Client: The target is an XRE family transcriptional regulator from the Chlorobium/Pelodictyon group, or possibly one domain of it: MSDIQEIGELLYRRRKTLGLSQQQVASANGISRVTLSRFENGKLPEIGIRKVMAICATLGLELTVKDASPRPTLQELINEREN

The starting antibody Fv has these heavy and light chains: VH: QVQLQQSDAELVKPGASVKISCKASGYTFTNLFLHWVKQKPEQGLEWIGYIISLLNVAKYNEKFKGKATLTADKSSSTAYMQLNSLTSEDSAVYFCKMEWPHYWGQGTTLTVSS VL: DIVMTQSQKFMSTSLGNRVSVTCKASQNVGSEVAWFQQKPGQSPKTLIYSASTRHSGVPDRFTGSGSGTDFTLTINNVQSEDLAEYFCQQGYELPFTFGGGTKLEIK

Where does it sit?

Consultant: Every structure and outcome here comes from modeling, not measurement. Numbering runs sequentially along each chain, without an antibody scheme.

The site spans the target's helical Arg14, Thr17 and Leu18, the Gly19–Leu20 loop, and Ala57 through Glu62. Heavy Phe33, Tyr50, Leu54, Leu55 and Val57 and light Phe96 supply the packing. Heavy Asn31, Tyr50 and Lys59 hydrogen-bond to target backbone. Heavy Glu99 forms a salt bridge with target Arg14, while heavy Trp100 hydrogen-bonds to target Glu62.

Client: What does heavy Phe33→Gln do?

Consultant: Predicted affinity decreases. In CDR-H1, the phenyl ring rests against target Leu18, Leu59 and Gly60, which glutamine only grazes. Heavy Asn31 also loses its hydrogen bond to the target's Ala57 backbone. A flexible polar side chain probably fills this hydrophobic patch poorly.

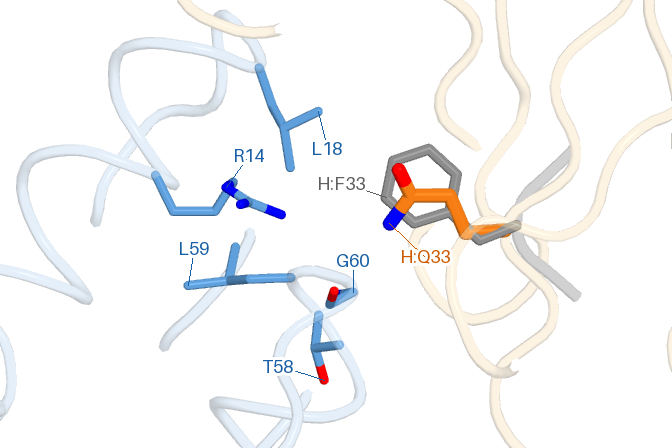
Heavy Phe33→Gln near target Leu18, Leu59 and Gly60, with the old side chain gray, the new one orange and target residues blue. Each close-up shows one of several predicted models, with close polar atoms joined by dashes; the description keeps to bonds found in a majority of the models.

Client: What about heavy Lys59→Tyr with light Gly91→Asn?

Consultant: That variant is predicted to bind far worse. Lys59, in CDR-H2, lies against target Gly19 and hydrogen-bonds to its backbone, while Gly91, in CDR-L3, skims target Thr17. The variant has no reliable placement, so its contacts are unknown. Losing the lysine's amine or crowding the glycine's space could be responsible.

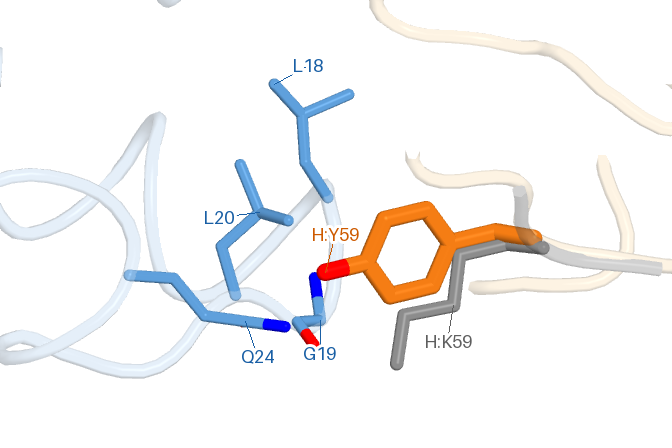
Heavy Lys59→Tyr near target Leu18, Gly19 and Leu20, with the variant overlaid on the parent's pose.

Client: And heavy Tyr50→Arg with heavy Leu55→Lys?

Consultant: Predicted binding is greatly reduced, and the modeled position is uncertain. In the parent, these CDR-H2 residues cover target Leu18, and Leu20 and Thr58, respectively. Putting positive charges against that largely nonpolar surface may be costly, though the edits cannot be judged separately.

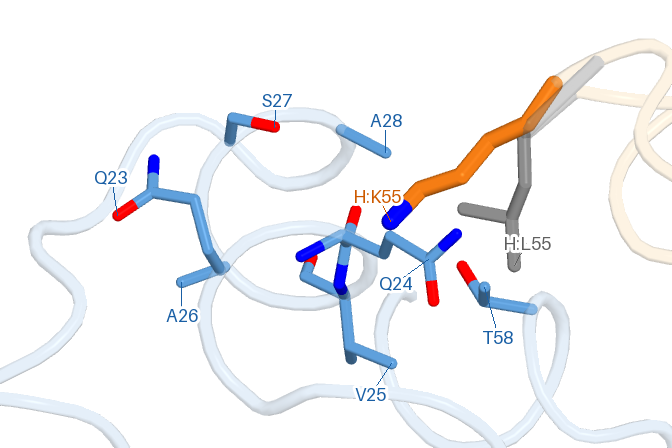
Heavy Leu55→Lys near target Gln24, Val25, Ala28 and Thr58, with the variant superimposed on the parent's pose.

Client: How does heavy Leu54→Lys fare?

Consultant: Predicted affinity increases. Leucine at this CDR-H2 position packs against target Thr58. Lysine keeps that contact, reaches target Ala28, and hydrogen-bonds to Asn29 and Thr58. It likely suits this mixed surface because its hydrocarbon stem can pack while its amine finds polar partners. This variant becomes the parent sequence.

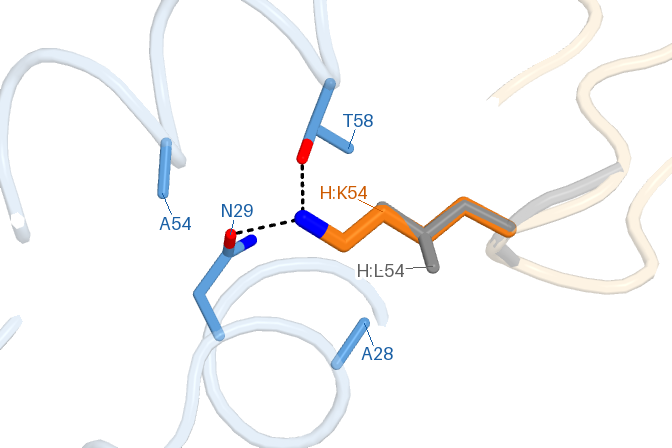
Heavy Leu54→Lys beside target Ala28, Asn29, Ala54 and Thr58.

Client: What happens with heavy Trp100→Leu and light Tyr92→Glu?

Consultant: Predicted binding is essentially unchanged. In CDR-H3, leucine gives up tryptophan's hydrogen bond to target Glu62 but nestles along Gly60, Leu61 and Glu62, which may compensate. Light position 92, in CDR-L3, bonds to target Thr17 through its own backbone, and glutamate preserves that. Neither edit is kept.

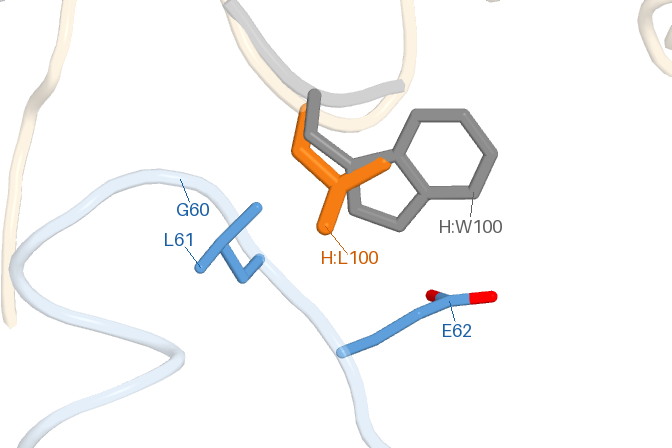
Heavy Trp100→Leu alongside target Gly60, Leu61 and Glu62.

Client: And heavy Tyr50→His with light Gly91→Gln?

Consultant: The pair is expected to hurt badly. Tyrosine packs against target Leu18 and hydrogen-bonds to its backbone, whereas histidine hardly reaches it. Glutamine, like glycine, only brushes target Thr17. Heavy Glu99 and Trp100 gain contact with target Gly60, apparently without making up the loss. The smaller, more polar ring is a plausible cause, but the light edit may contribute.

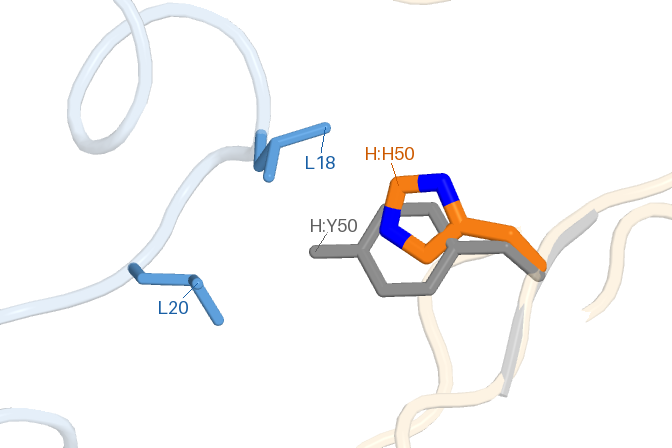
Heavy Tyr50→His near target Leu18 and Leu20.

Client: What of heavy Tyr50→Phe with light Leu94→Asn?

Consultant: Predicted affinity stays about level. Phenylalanine still covers target Leu18, without the hydrogen bond, suggesting that the ring matters more than the hydroxyl. In CDR-L3, asparagine loses leucine's faint contact with target Thr17, Leu18 and Gly19. Heavy Lys54 also stops packing against target Thr58, and light Phe96 against Leu18, at no evident net cost. The parent sequence stays.

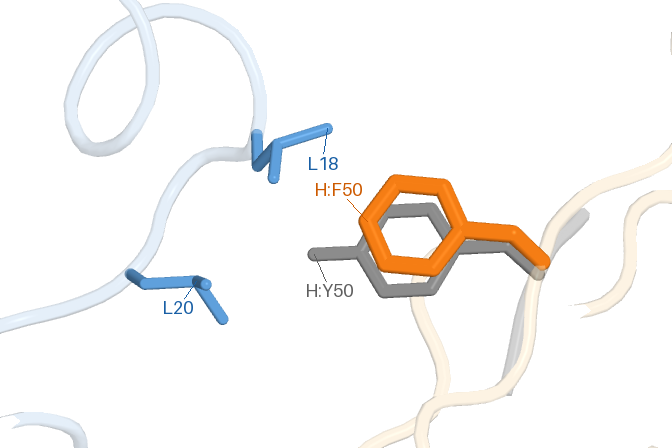
Heavy Tyr50→Phe near target Leu18 and Leu20.

Client: How about heavy Tyr50→Ile with heavy Val57→Asn?

Consultant: This variant is predicted to bind worse. Isoleucine is hydrophobic but scarcely meets target Leu18. Also in CDR-H2, asparagine trades valine's packing against target Leu20 for glancing contact with Leu20 and Gln24. Both leucines lose cover, and either loss could explain the decline.

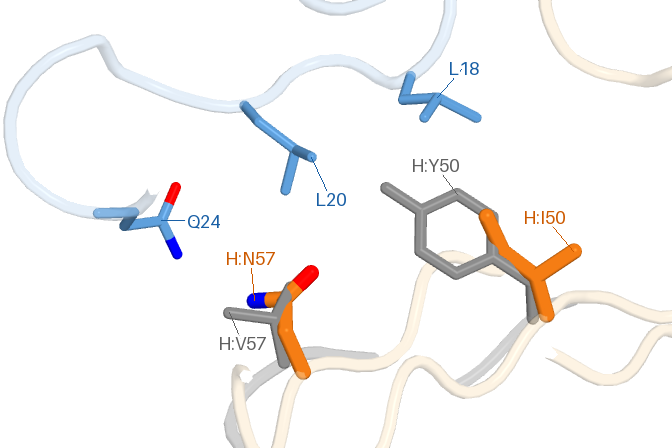
Heavy Tyr50→Ile and Val57→Asn facing target Leu18, Leu20 and Gln24.

Client: What does heavy Thr30→Asn do with light Tyr92→Glu?

Consultant: Predicted binding is about the same. Heavy position 30, in CDR-H1, has no lasting target contact with either residue. Light Glu92 only grazes target Thr17 here, so the backbone hydrogen bond may contribute little. Neither edit is carried forward.

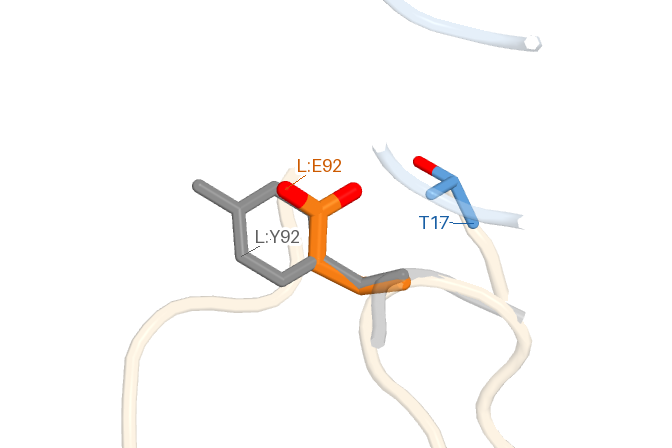
Light Tyr92→Glu next to target Thr17.

Client: And light Gly30→Arg with light Tyr92→Glu?

Consultant: Together they are expected to enhance affinity. Glu92 retains the backbone hydrogen bond to target Thr17. In CDR-L1, glycine has no stable target contact, while arginine comes close to target Arg13. Like charges ordinarily repel, so the contacts do not explain the gain. Glu92 brings no predicted gain in its earlier pairings, but Arg30 is not tested alone, so credit belongs to the pair. Both join heavy Lys54 in the parent sequence.

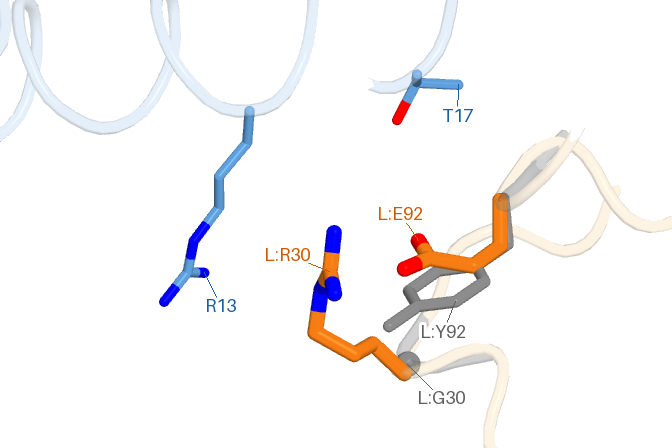
Light Gly30→Arg and Tyr92→Glu near target Arg13 and Thr17.

Client: What about heavy Trp100→Leu by itself?

Consultant: No appreciable change in affinity is predicted. Again the hydrogen bond to target Glu62 gives way to packing along Gly60, Leu61 and Glu62. With the edit isolated, the two arrangements look roughly equivalent. Trp100 stays.

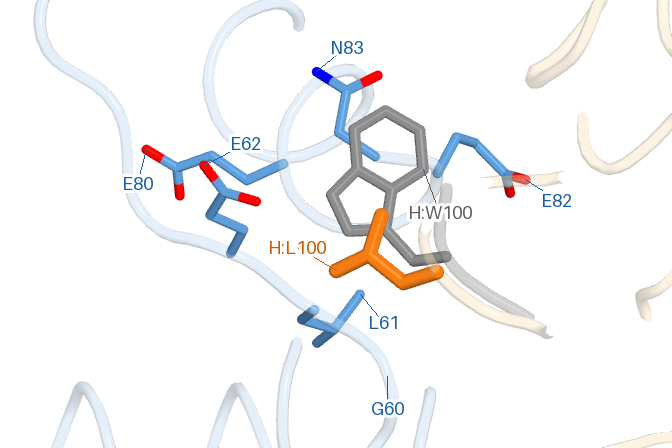
Heavy Trp100→Leu with target Gly60, Leu61, Glu62, Glu80, Glu82 and Asn83.

Client: And heavy Asn56→Asp?

Consultant: It is expected neither to help nor to hurt. Although its CDR-H2 neighbors touch the target, neither asparagine nor aspartate does so consistently, so the new charge probably has no partner there. The edit is dropped.

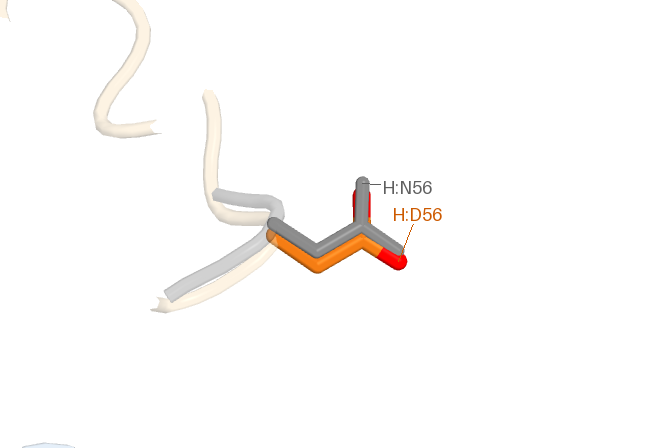
Heavy Asn56→Asp, with no target residue near enough to show.

Client: How does heavy Lys59→Met fare with heavy Glu99→Leu?

Consultant: Predicted affinity decreases sharply. Methionine still lies against target Gly19 but cannot replace lysine's hydrogen bond. In CDR-H3, leucine abolishes the salt bridge to target Arg14 and only brushes Arg14, Leu59 and Gly60. Nonpolar side chains seem poor substitutes for these charged ones, though each edit's share is unknown.

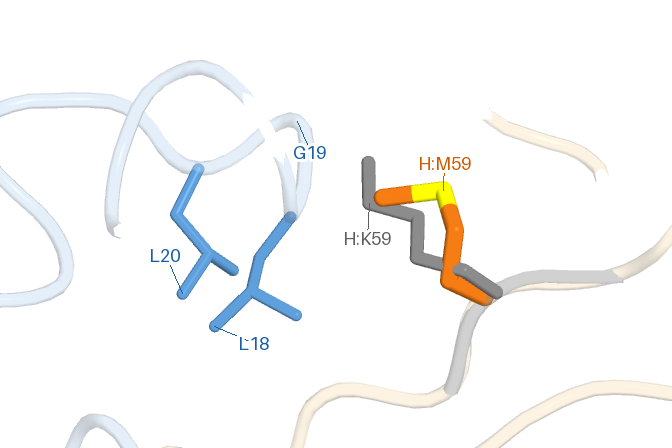
Heavy Lys59→Met near target Leu18, Gly19 and Leu20.

Client: What happens with heavy Lys54→His and heavy Val57→Thr?

Consultant: The variant is predicted to bind much worse, with no dependable binding position. Histidine may be too short and rigid to reproduce lysine's bonds to target Asn29 and Thr58. Threonine resembles valine in shape but would bring a hydroxyl toward target Leu20. Either or both could matter.

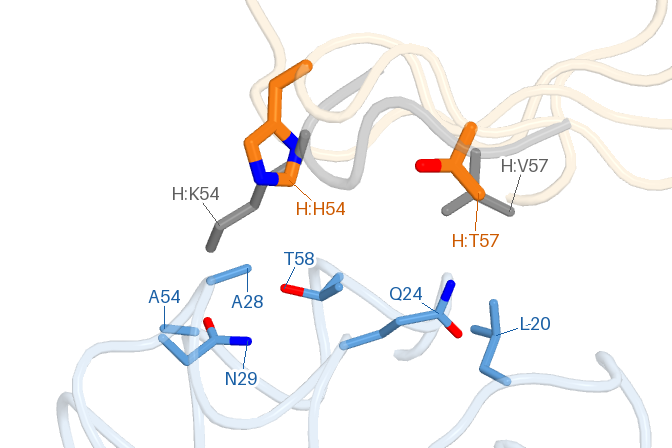
Heavy Lys54→His and Val57→Thr near target Leu20, Ala28, Asn29 and Thr58, with the variant overlaid on the parent's pose.

Client: And heavy Thr30→Asp with heavy Leu34→Val?

Consultant: Predicted binding is largely unchanged. Neither CDR-H1 position holds a steady target contact before or after. Nearby heavy Asn31 gains a hydrogen bond to the target's Thr58 backbone, without a discernible benefit. The parent sequence stands.

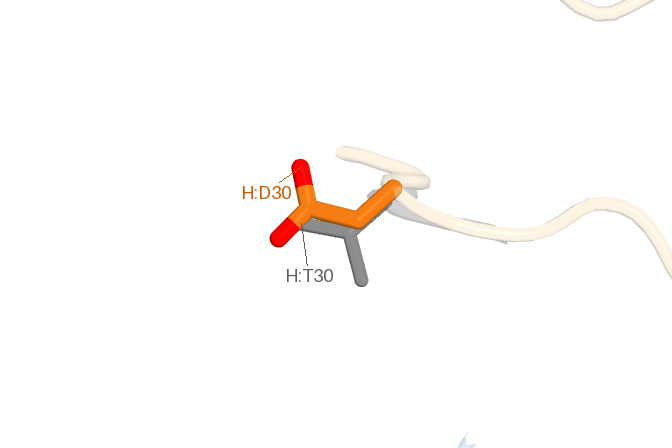
Heavy Thr30→Asp, with no target residue within drawing range.

Client: Which design is best overall?

Consultant: The one carrying heavy Leu54→Lys, light Gly30→Arg and light Tyr92→Glu. It has a confidently modeled interface and is predicted to bind far better than the starting Fv.

Its sequence is: VH: QVQLQQSDAELVKPGASVKISCKASGYTFTNLFLHWVKQKPEQGLEWIGYIISKLNVAKYNEKFKGKATLTADKSSSTAYMQLNSLTSEDSAVYFCKMEWPHYWGQGTTLTVSS VL: DIVMTQSQKFMSTSLGNRVSVTCKASQNVRSEVAWFQQKPGQSPKTLIYSASTRHSGVPDRFTGSGSGTDFTLTINNVQSEDLAEYFCQQGEELPFTFGGGTKLEIK

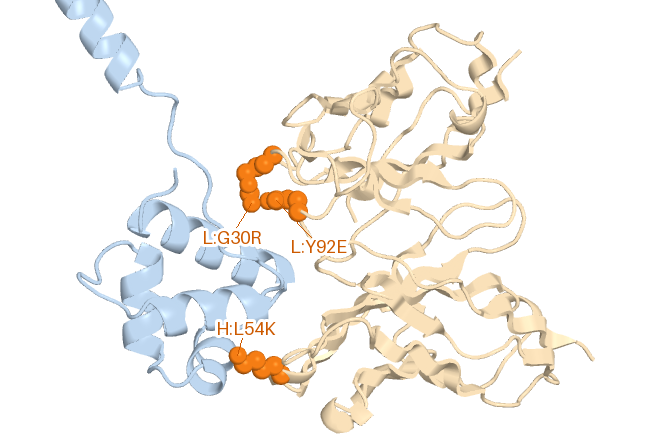
The final complex, with the target pale blue, the binder pale orange and side chains that differ from the start as orange spheres.

Client: So what does this target want from a binder?

Consultant: The predictions favor hydrophobic cover over target Leu18, Leu20 and Leu59: phenylalanine at heavy 33, tyrosine or phenylalanine at heavy 50, and nonpolar heavy Leu55 and Val57. Around that patch, they favor heavy Lys54 reaching target Asn29 and Thr58, heavy Lys59 bonding to the target's Gly19 backbone, and heavy Glu99 pairing with target Arg14. Light Arg30 and Glu92 are favored together, for unclear reasons. Heavy 100 accepts tryptophan or leucine, and the edits at heavy 30, 34 and 56 appear neutral.

The predictions argue against polar or charged replacements over the leucines, shrinking heavy 50, removing the charged contacts, and enlarging light Gly91. Among these cautions, only heavy Phe33→Gln is tested alone; the rest are inferred from paired edits.